Mutations in a nanobody against a nucleotidyltransferase-like protein

The target is a nucleotidyltransferase-like protein from Betaproteobacteria: MTEFHTLYLPEKYAEQVRDLLQKHIPEAEVWAYGSRVRGDFYDASDLDLVARFPSTKKRDVFRLCAMAEAFQESNLPIIVQIIDWDGIPNSFREEILAKYVVVQKGAGDAMD

The starting binder is a nanobody, numbered sequentially along its chain: QVQLQESGGGLVQAGGSLRLSCAASGRTLSSYNIAWFRQTPGKEREFVAAISSGDRLILYADSVKGRLTISRGNAKNTVSLQMNVLKPDDTAVYYCAAIRVRGGRPYEYWGQGTQVTVSS

Predicted complex (target, then binder):
């Protein structure tokens, strides 16, 4: 049913993104969607990500700030946008489900 | 100490738009991560959106693409939250926060809040 799709992003940048996500939000399953999955991107196109957290635990402001500063210090030449799966309407979820790439599997439910 | 001021709140009909703005008195916000939160009576403050100090990372907690947009002004003195297709459920006090991490410690500075009311 679900097809495997290509993430159109140079591997050196994809590796940096995966490393940053794994360091700061390892519990989340993260999917790419949008132009870099559809194939209608430009070199400067944003990387659109959605994060799926395994529990109802809310985001930690400290982790968000640390992640944001790490992305700032990286040499990524693009803007990375991350949205929370739980906060988007079903119609948008259906759009993402139609075409996405798994960037990070996640570590499962985090202990509180 | 950074003192923040939100503006742009008000009463709007469902389906309408508002642009919220966050500024620091006498300082630029360019070195700070800026986040928007909102709070309804009787509930905890919830995350809405954030933009990193270099604009490299943008986070949204509660958005459909095109409904919410966070951005910095050209001079990096302000951060805006454009809110489109507003719903009654978006009614809340909206706060901006300036946040940075130094020596592993978060430093948080909060504004006073601006009321957004969306009527049906």
């Amino acid at each position: 049913m679900t097809e495997f799709h290509t993430l159109y992003l140079p591997e050196k940048y994809a590796e940096q993104v995966r490393d940053l996500l794994q360091k700061h939000i390892p519990e989340a399953e993260v999917w790419a969607y949008g132009s870099r999955v559809r194939g209608d991107f430009y070199d400067a196109s944003d990387l659109d990500l959605v994060a799926r957290f395994p529990s109802t635990k809310k985001r930690d402001v400290f982790r968000l700030c640390a992640m944001a500063e790490a992305f700032q210090e990286s040499n990524l030449p693009i803007i990375v946008q991350i949205i929370d799966w739980d906060g988007i309407p079903n119609s948008f979820r259906e759009e993402i489900l139609a075409k996405y790439v798994v960037v990070q599997k996640g570590a499962g439910d985090a202990m509180d | 100490q950074v003192q923040l001021q939100e503006s742009g709140g008000g009463l709007v009909q469902a389906g309408g738009s508002l642009r919220l703005s966050c500024a620091a008195s006498g300082r630029t916000l360019s070195s700070y991560n800026i986040a928007w939160f909102r709070q309804t009576p009787g509930k905890e403050r919830e995350f809405v959106a954030a933009i990193s100090s270099g604009d490299r990372l943008i986070l949204y907690a509660d958005s459909v693409k095109g409904r919410l947009t966070i951005s910095r002004g050209n001079a990096k003195n302000t951060v805006s939250l454009q809110m489109n297709v507003l719903k009654p459920d978006d009614t809340a006090v909206y706060y901006c926060a300036a946040i940075r991490v130094r020596g592993g410690r978060p430093y948080e500075y909060w504004g006073q809040g601006t009321q957004v009311t969306v009527s049906s």

All structures and outcomes described here are computed predictions, and none has been verified by measurement.

The first mutant carries R56D and L57V in the binder's CDR2; predicted affinity decreases relative to the starting design, which remains the running best. Originally, R56 lies against target F71, Q72 and L76 and hydrogen-bonds to the backbones of L76 and V80, while L57 sits among target M67, A68, F71, V80 and I82. The mutant cannot be placed reliably, and either the charge reversal or the loss of hydrophobic bulk could be responsible.

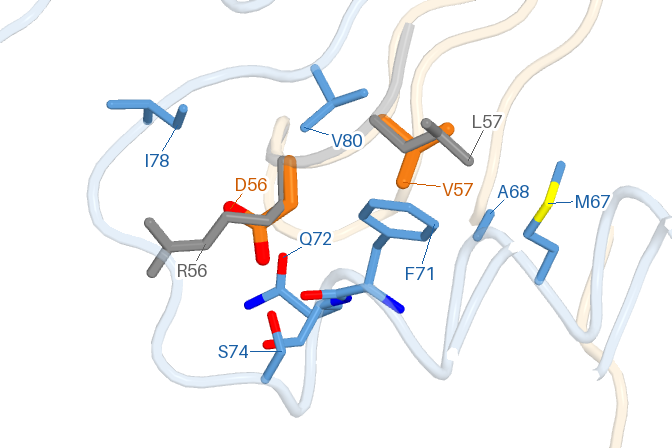
R56D and L57V on the earlier pose near target M67, F71 and Q72, with old side chains gray, new ones orange and target residues blue. Here and below, any dashes link polar atoms that lie close in one sampled model; some don't hold up in repeat predictions, and the text doesn't count them.

The L57V and P106V mutant, set against the running best, is a weaker predicted binder. P106, in CDR3, normally rests on target F62, and no dependable pose emerges after the change. Valine may be too short for the hydrophobic patch around binder position 57, but neither mutation is tested alone.

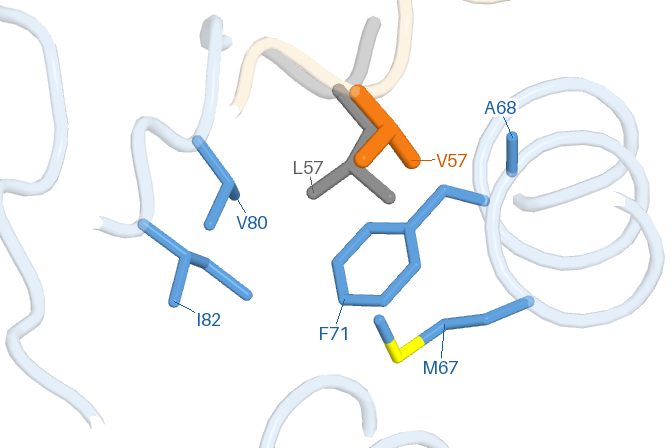
L57V on the earlier pose, among target M67, A68, F71, V80 and I82.

Binding is modelled for I58S with R102K, which together neither help nor hurt appreciably. Binder position 58 loses its packing on target I79 and Q81 and its backbone hydrogen bonds to V80 and I82. In CDR3, K102 gives up the salt bridge to target E69, but binder R100 takes it over, perhaps compensating. Neither mutation is kept.

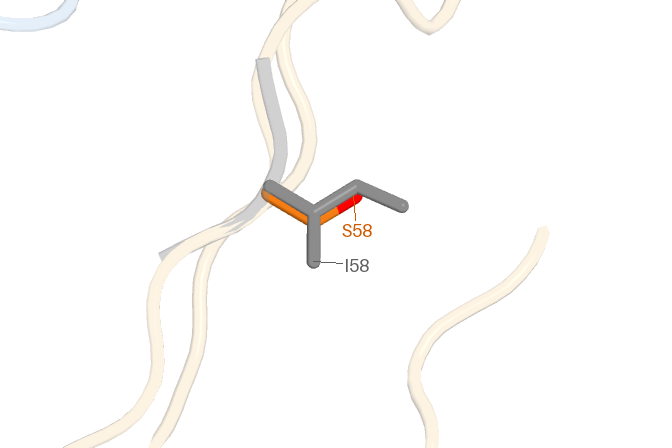
I58S, with the old binder laid onto the new pose.

Upon V101S in CDR3, the complex is predicted to form less readily. V101 touches target C65 and E69 and hydrogen-bonds to E69 through its backbone, whereas the mutant has no convincing pose. Serine could offer the same backbone bond, so the valine's nonpolar surface probably matters.

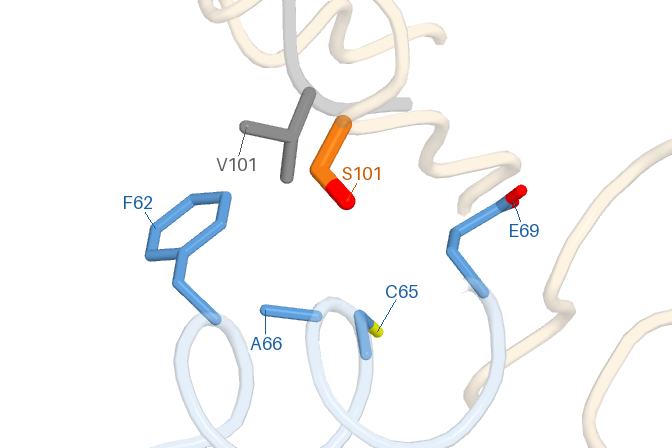
V101S beside target F62, C65, A66 and E69.

With N33S in CDR1, predicted affinity roughly matches the running best. N33 only grazes the target helix, while serine settles against its C65. Binder D62 gains a salt bridge to target R59, but binder V101 loses its contact with C65. These changes may cancel, and the mutation is set aside.

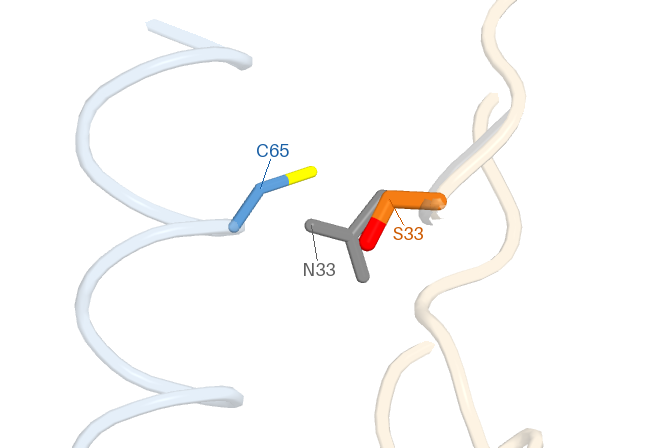
N33S beside target C65, in the new pose.

The R56E mutant is expected to bind more weakly than the running best. No reliable pose replaces the arginine's contacts with target F71, Q72 and L76. A plausible reason is that arginine can donate hydrogen bonds to backbone carbonyls where the target helix ends, which negatively charged glutamate cannot do.

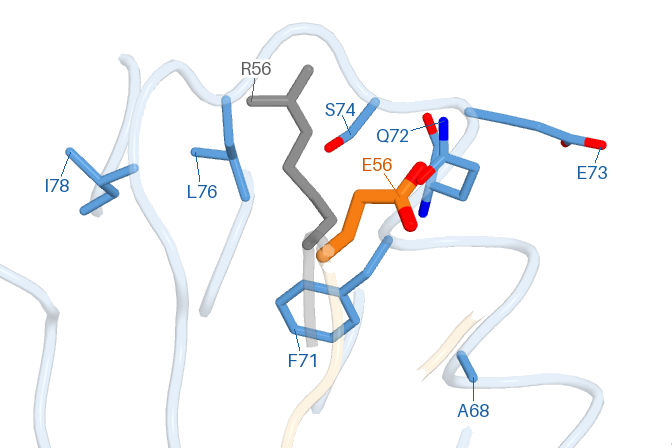
R56E on the earlier pose, near target F71, Q72, S74 and L76.

Binding is evaluated for G54L with L59Y in CDR2, a pair predicted to hurt it. G54 scarcely reaches target Q72, and L59 rests on target L64 and I82. The mutant's placement is uncertain, so contacts cannot show whether the lost flexibility of glycine or the added bulk is at fault.

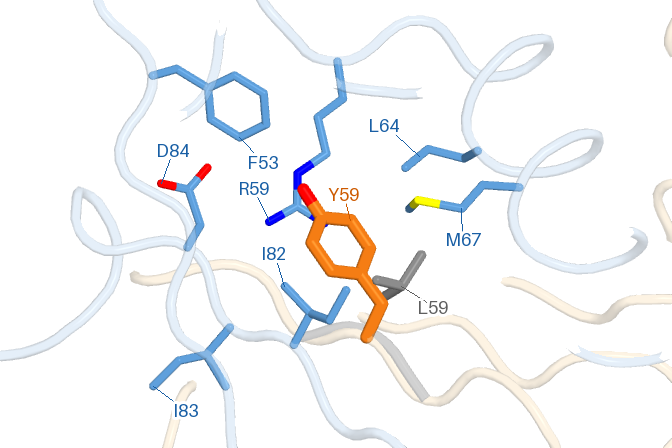
L59Y on the earlier pose, near target L64, M67 and I82.

Upon R56W and V101K, the modelled complex forms less readily. Tryptophan replaces the arginine that bonds to the backbone of target L76, and lysine puts a charge where valine met target C65 and E69. No trustworthy pose results, in keeping with the earlier single mutations at both positions.

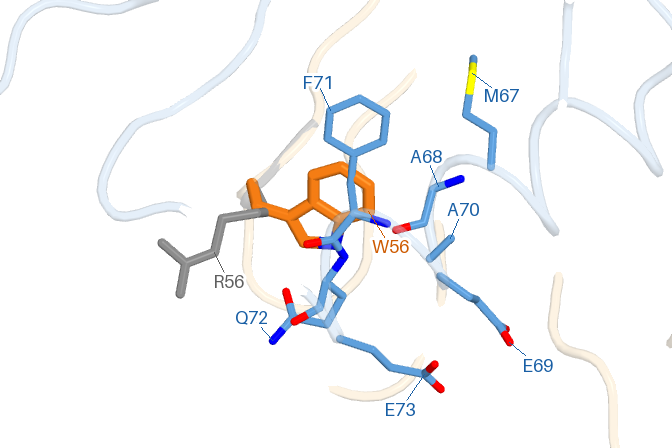
R56W on the earlier pose, near target A68, F71 and Q72.

The next mutant combines S52R in CDR2 with R102F in CDR3; computed affinity falls below the running best. S52 sits against target A68, where arginine may lack room, and phenylalanine cannot reproduce R102's salt bridge to target E69. Without a credible pose, both explanations remain tentative.

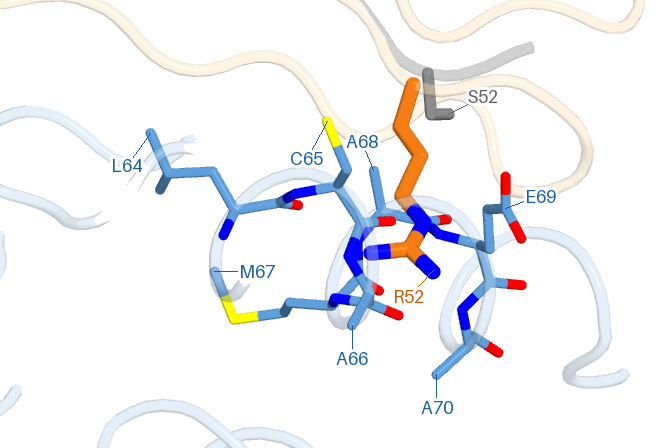
S52R on the earlier pose, near target C65, A68 and E69.

The L59W mutant, set against the running best, is predicted to be about equivalent. Tryptophan keeps target L64 and exchanges I82 for C65. Binder D62 pairs with target R59 and binder V101 reaches target A66, while binder R56 loses its packing on target Q72. The larger ring seems tolerated but is not carried forward.

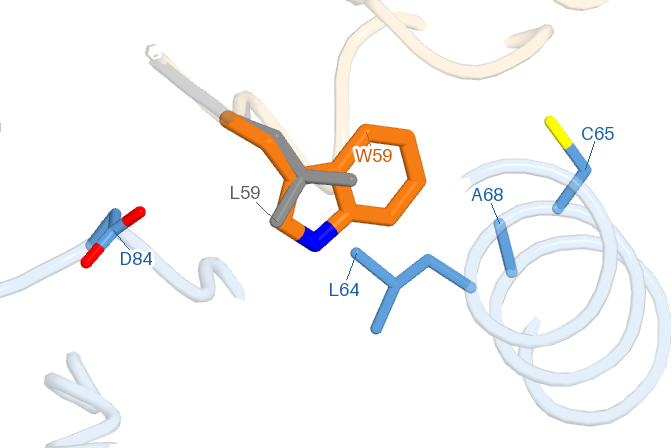
L59W in the new pose, beside target L64, C65, A68 and D84.

Binding is modelled for I58R in CDR2, which helps it. Like isoleucine, arginine lies across target I79 and Q81 and pairs its backbone with V80 and I82. Its long aliphatic stem may preserve the packing while its charged tip stays solvated, although these unchanged contacts do not explain the gain. This mutant becomes the running best.

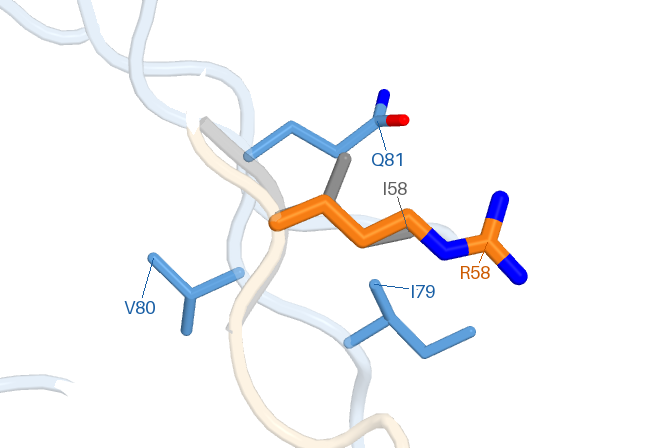
I58R beside target I79, V80 and Q81.

Upon R58T, the complex is expected to form less readily. Threonine retains only the backbone pairing with target I82, and the pose shifts, separating binder F37 from target V61 and binder S52 from target A68. A longer side chain may steady the pairing, though serine here, alongside R102K, was comparable to the original isoleucine.

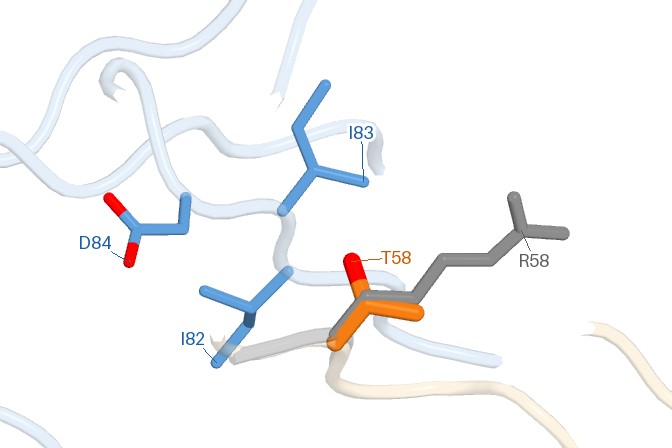
R58T in the new pose, beside target I82, I83 and D84.

With R56G and P106V on the binder, predicted affinity decreases relative to the running best. R56, which now bonds to the backbones of target S74 and L76, gives way to a glycine that pairs only with target I82. The binder shifts, and its L57 leaves target M67 and F71. V106 still meets target F62, which points toward R56G as the cause without isolating it.

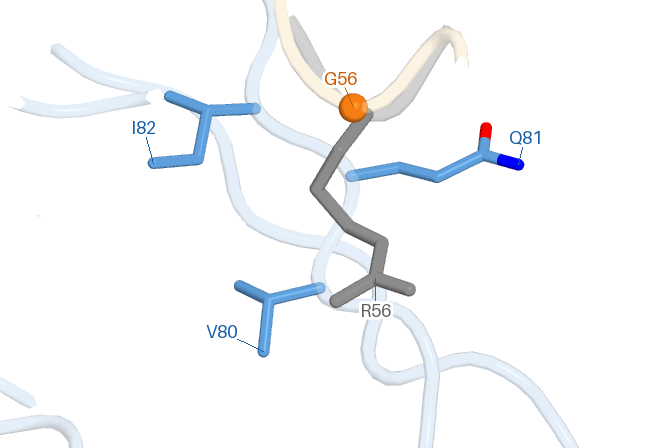
R56G in the new pose, beside target V80, Q81 and I82.

The R56G and L57F mutant is a weaker predicted binder than the running best. In an altered pose, G56 only brushes target I82, and F57 contacts target L64 and I82 instead of the broader patch that leucine filled. A new salt bridge from binder K65 to target D86 apparently fails to compensate.

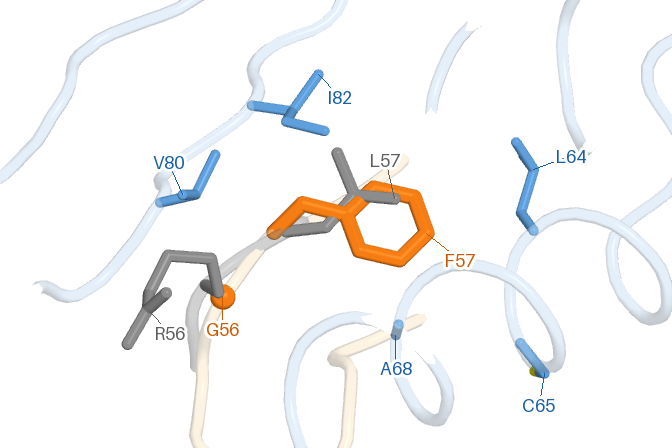
L57F and R56G in the new pose, near target L64, V80 and I82.

Binding is evaluated for N33M in CDR1 with Y107E in CDR3, which together are predicted to help greatly. N33 hydrogen-bonds to target E69 in the running best, whereas methionine lies against target C65 and A68, plausibly suiting this nonpolar helix face. Binder F47, V101 and R56 gain contacts with target L64, F62 and the F71 backbone, respectively, while binder R102 loses its salt bridge to E69. Position 107 has no lasting target contact before or after, but an indirect contribution cannot be excluded. Both mutations join I58R in the running best.

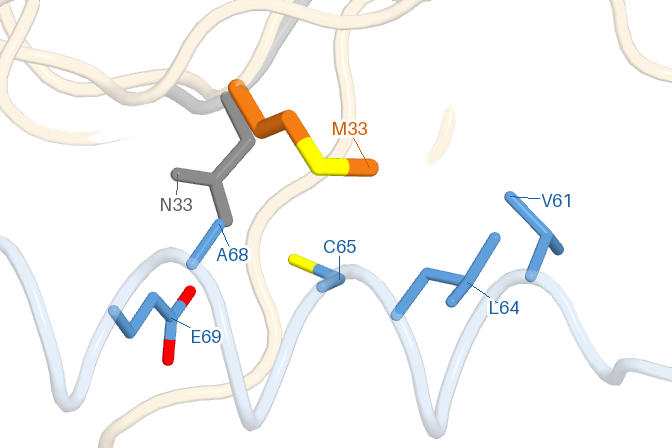
N33M beside target V61, L64, C65, A68 and E69.

Upon R56W and P106F, the complex is predicted to form far less readily. R56 by now bonds to the backbones of target F71, S74 and L76, a network tryptophan is unlikely to reproduce, and phenylalanine may crowd target F62 where proline fitted. The mutant has no reliable pose to distinguish these effects.

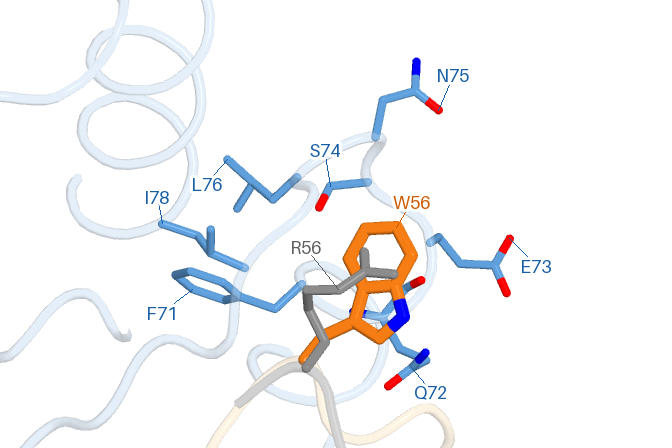
R56W on the earlier pose, near target F71, Q72, S74 and L76.

With D55V and R56G in CDR2, computed affinity drops far below the running best. Binder position 55 loses its backbone hydrogen bond to target Q72, and G56 offers only a backbone bond to target Q81 in place of the arginine's network. The pose moves, pulling binder M33 off target A68 and binder F37 off target V61, which suggests that this loop helps position the whole nanobody.

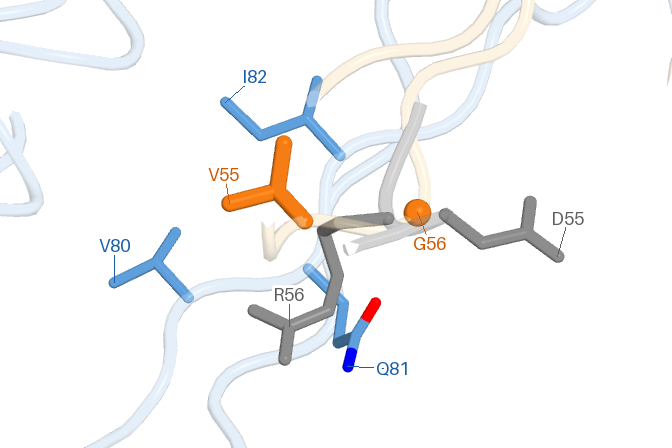
R56G and D55V in the new pose, beside target V80, Q81 and I82.

The best design overall carries N33M, I58R and Y107E, has a confidently modelled interface, and is predicted to bind far better than the start: QVQLQESGGGLVQAGGSLRLSCAASGRTLSSYMIAWFRQTPGKEREFVAAISSGDRLRLYADSVKGRLTISRGNAKNTVSLQMNVLKPDDTAVYYCAAIRVRGGRPEEYWGQGTQVTVSS

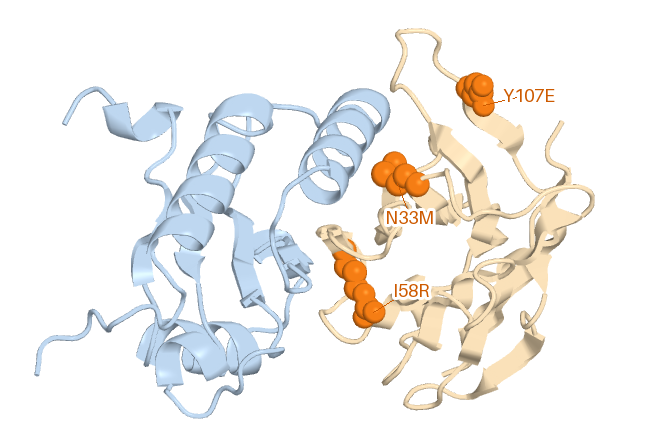
The final complex, with the target pale blue, the binder pale orange and the N33M, I58R and Y107E side chains as orange spheres.

The predictions favor a binder whose backbone at positions 56, 58 and 60 pairs with the target strand at V80, I82 and D84. Along this stretch they prefer arginine at 56 to bond to the target backbone at F71, S74 and L76, leucine at 57 to fill the hydrophobic patch between helix and strand, and arginine at 58 over target I79 and Q81. The target helix from V61 to A68 is best covered by mostly nonpolar side chains, supplied by binder M33, framework F37 and F47, L59, I99, V101 and P106, with a small S52 alongside.

Binder position 59 tolerates tryptophan, and the salt bridge from R102 to target E69 appears dispensable, since that arginine pairs with target E73 in the final design. The predictions argue most directly against glutamate at binder position 56, threonine at 58 and serine at 101. Every other replacement of R56, and each one of S52, G54, D55, L57 or P106, also accompanies weaker predicted binding, although that evidence comes only from paired mutations.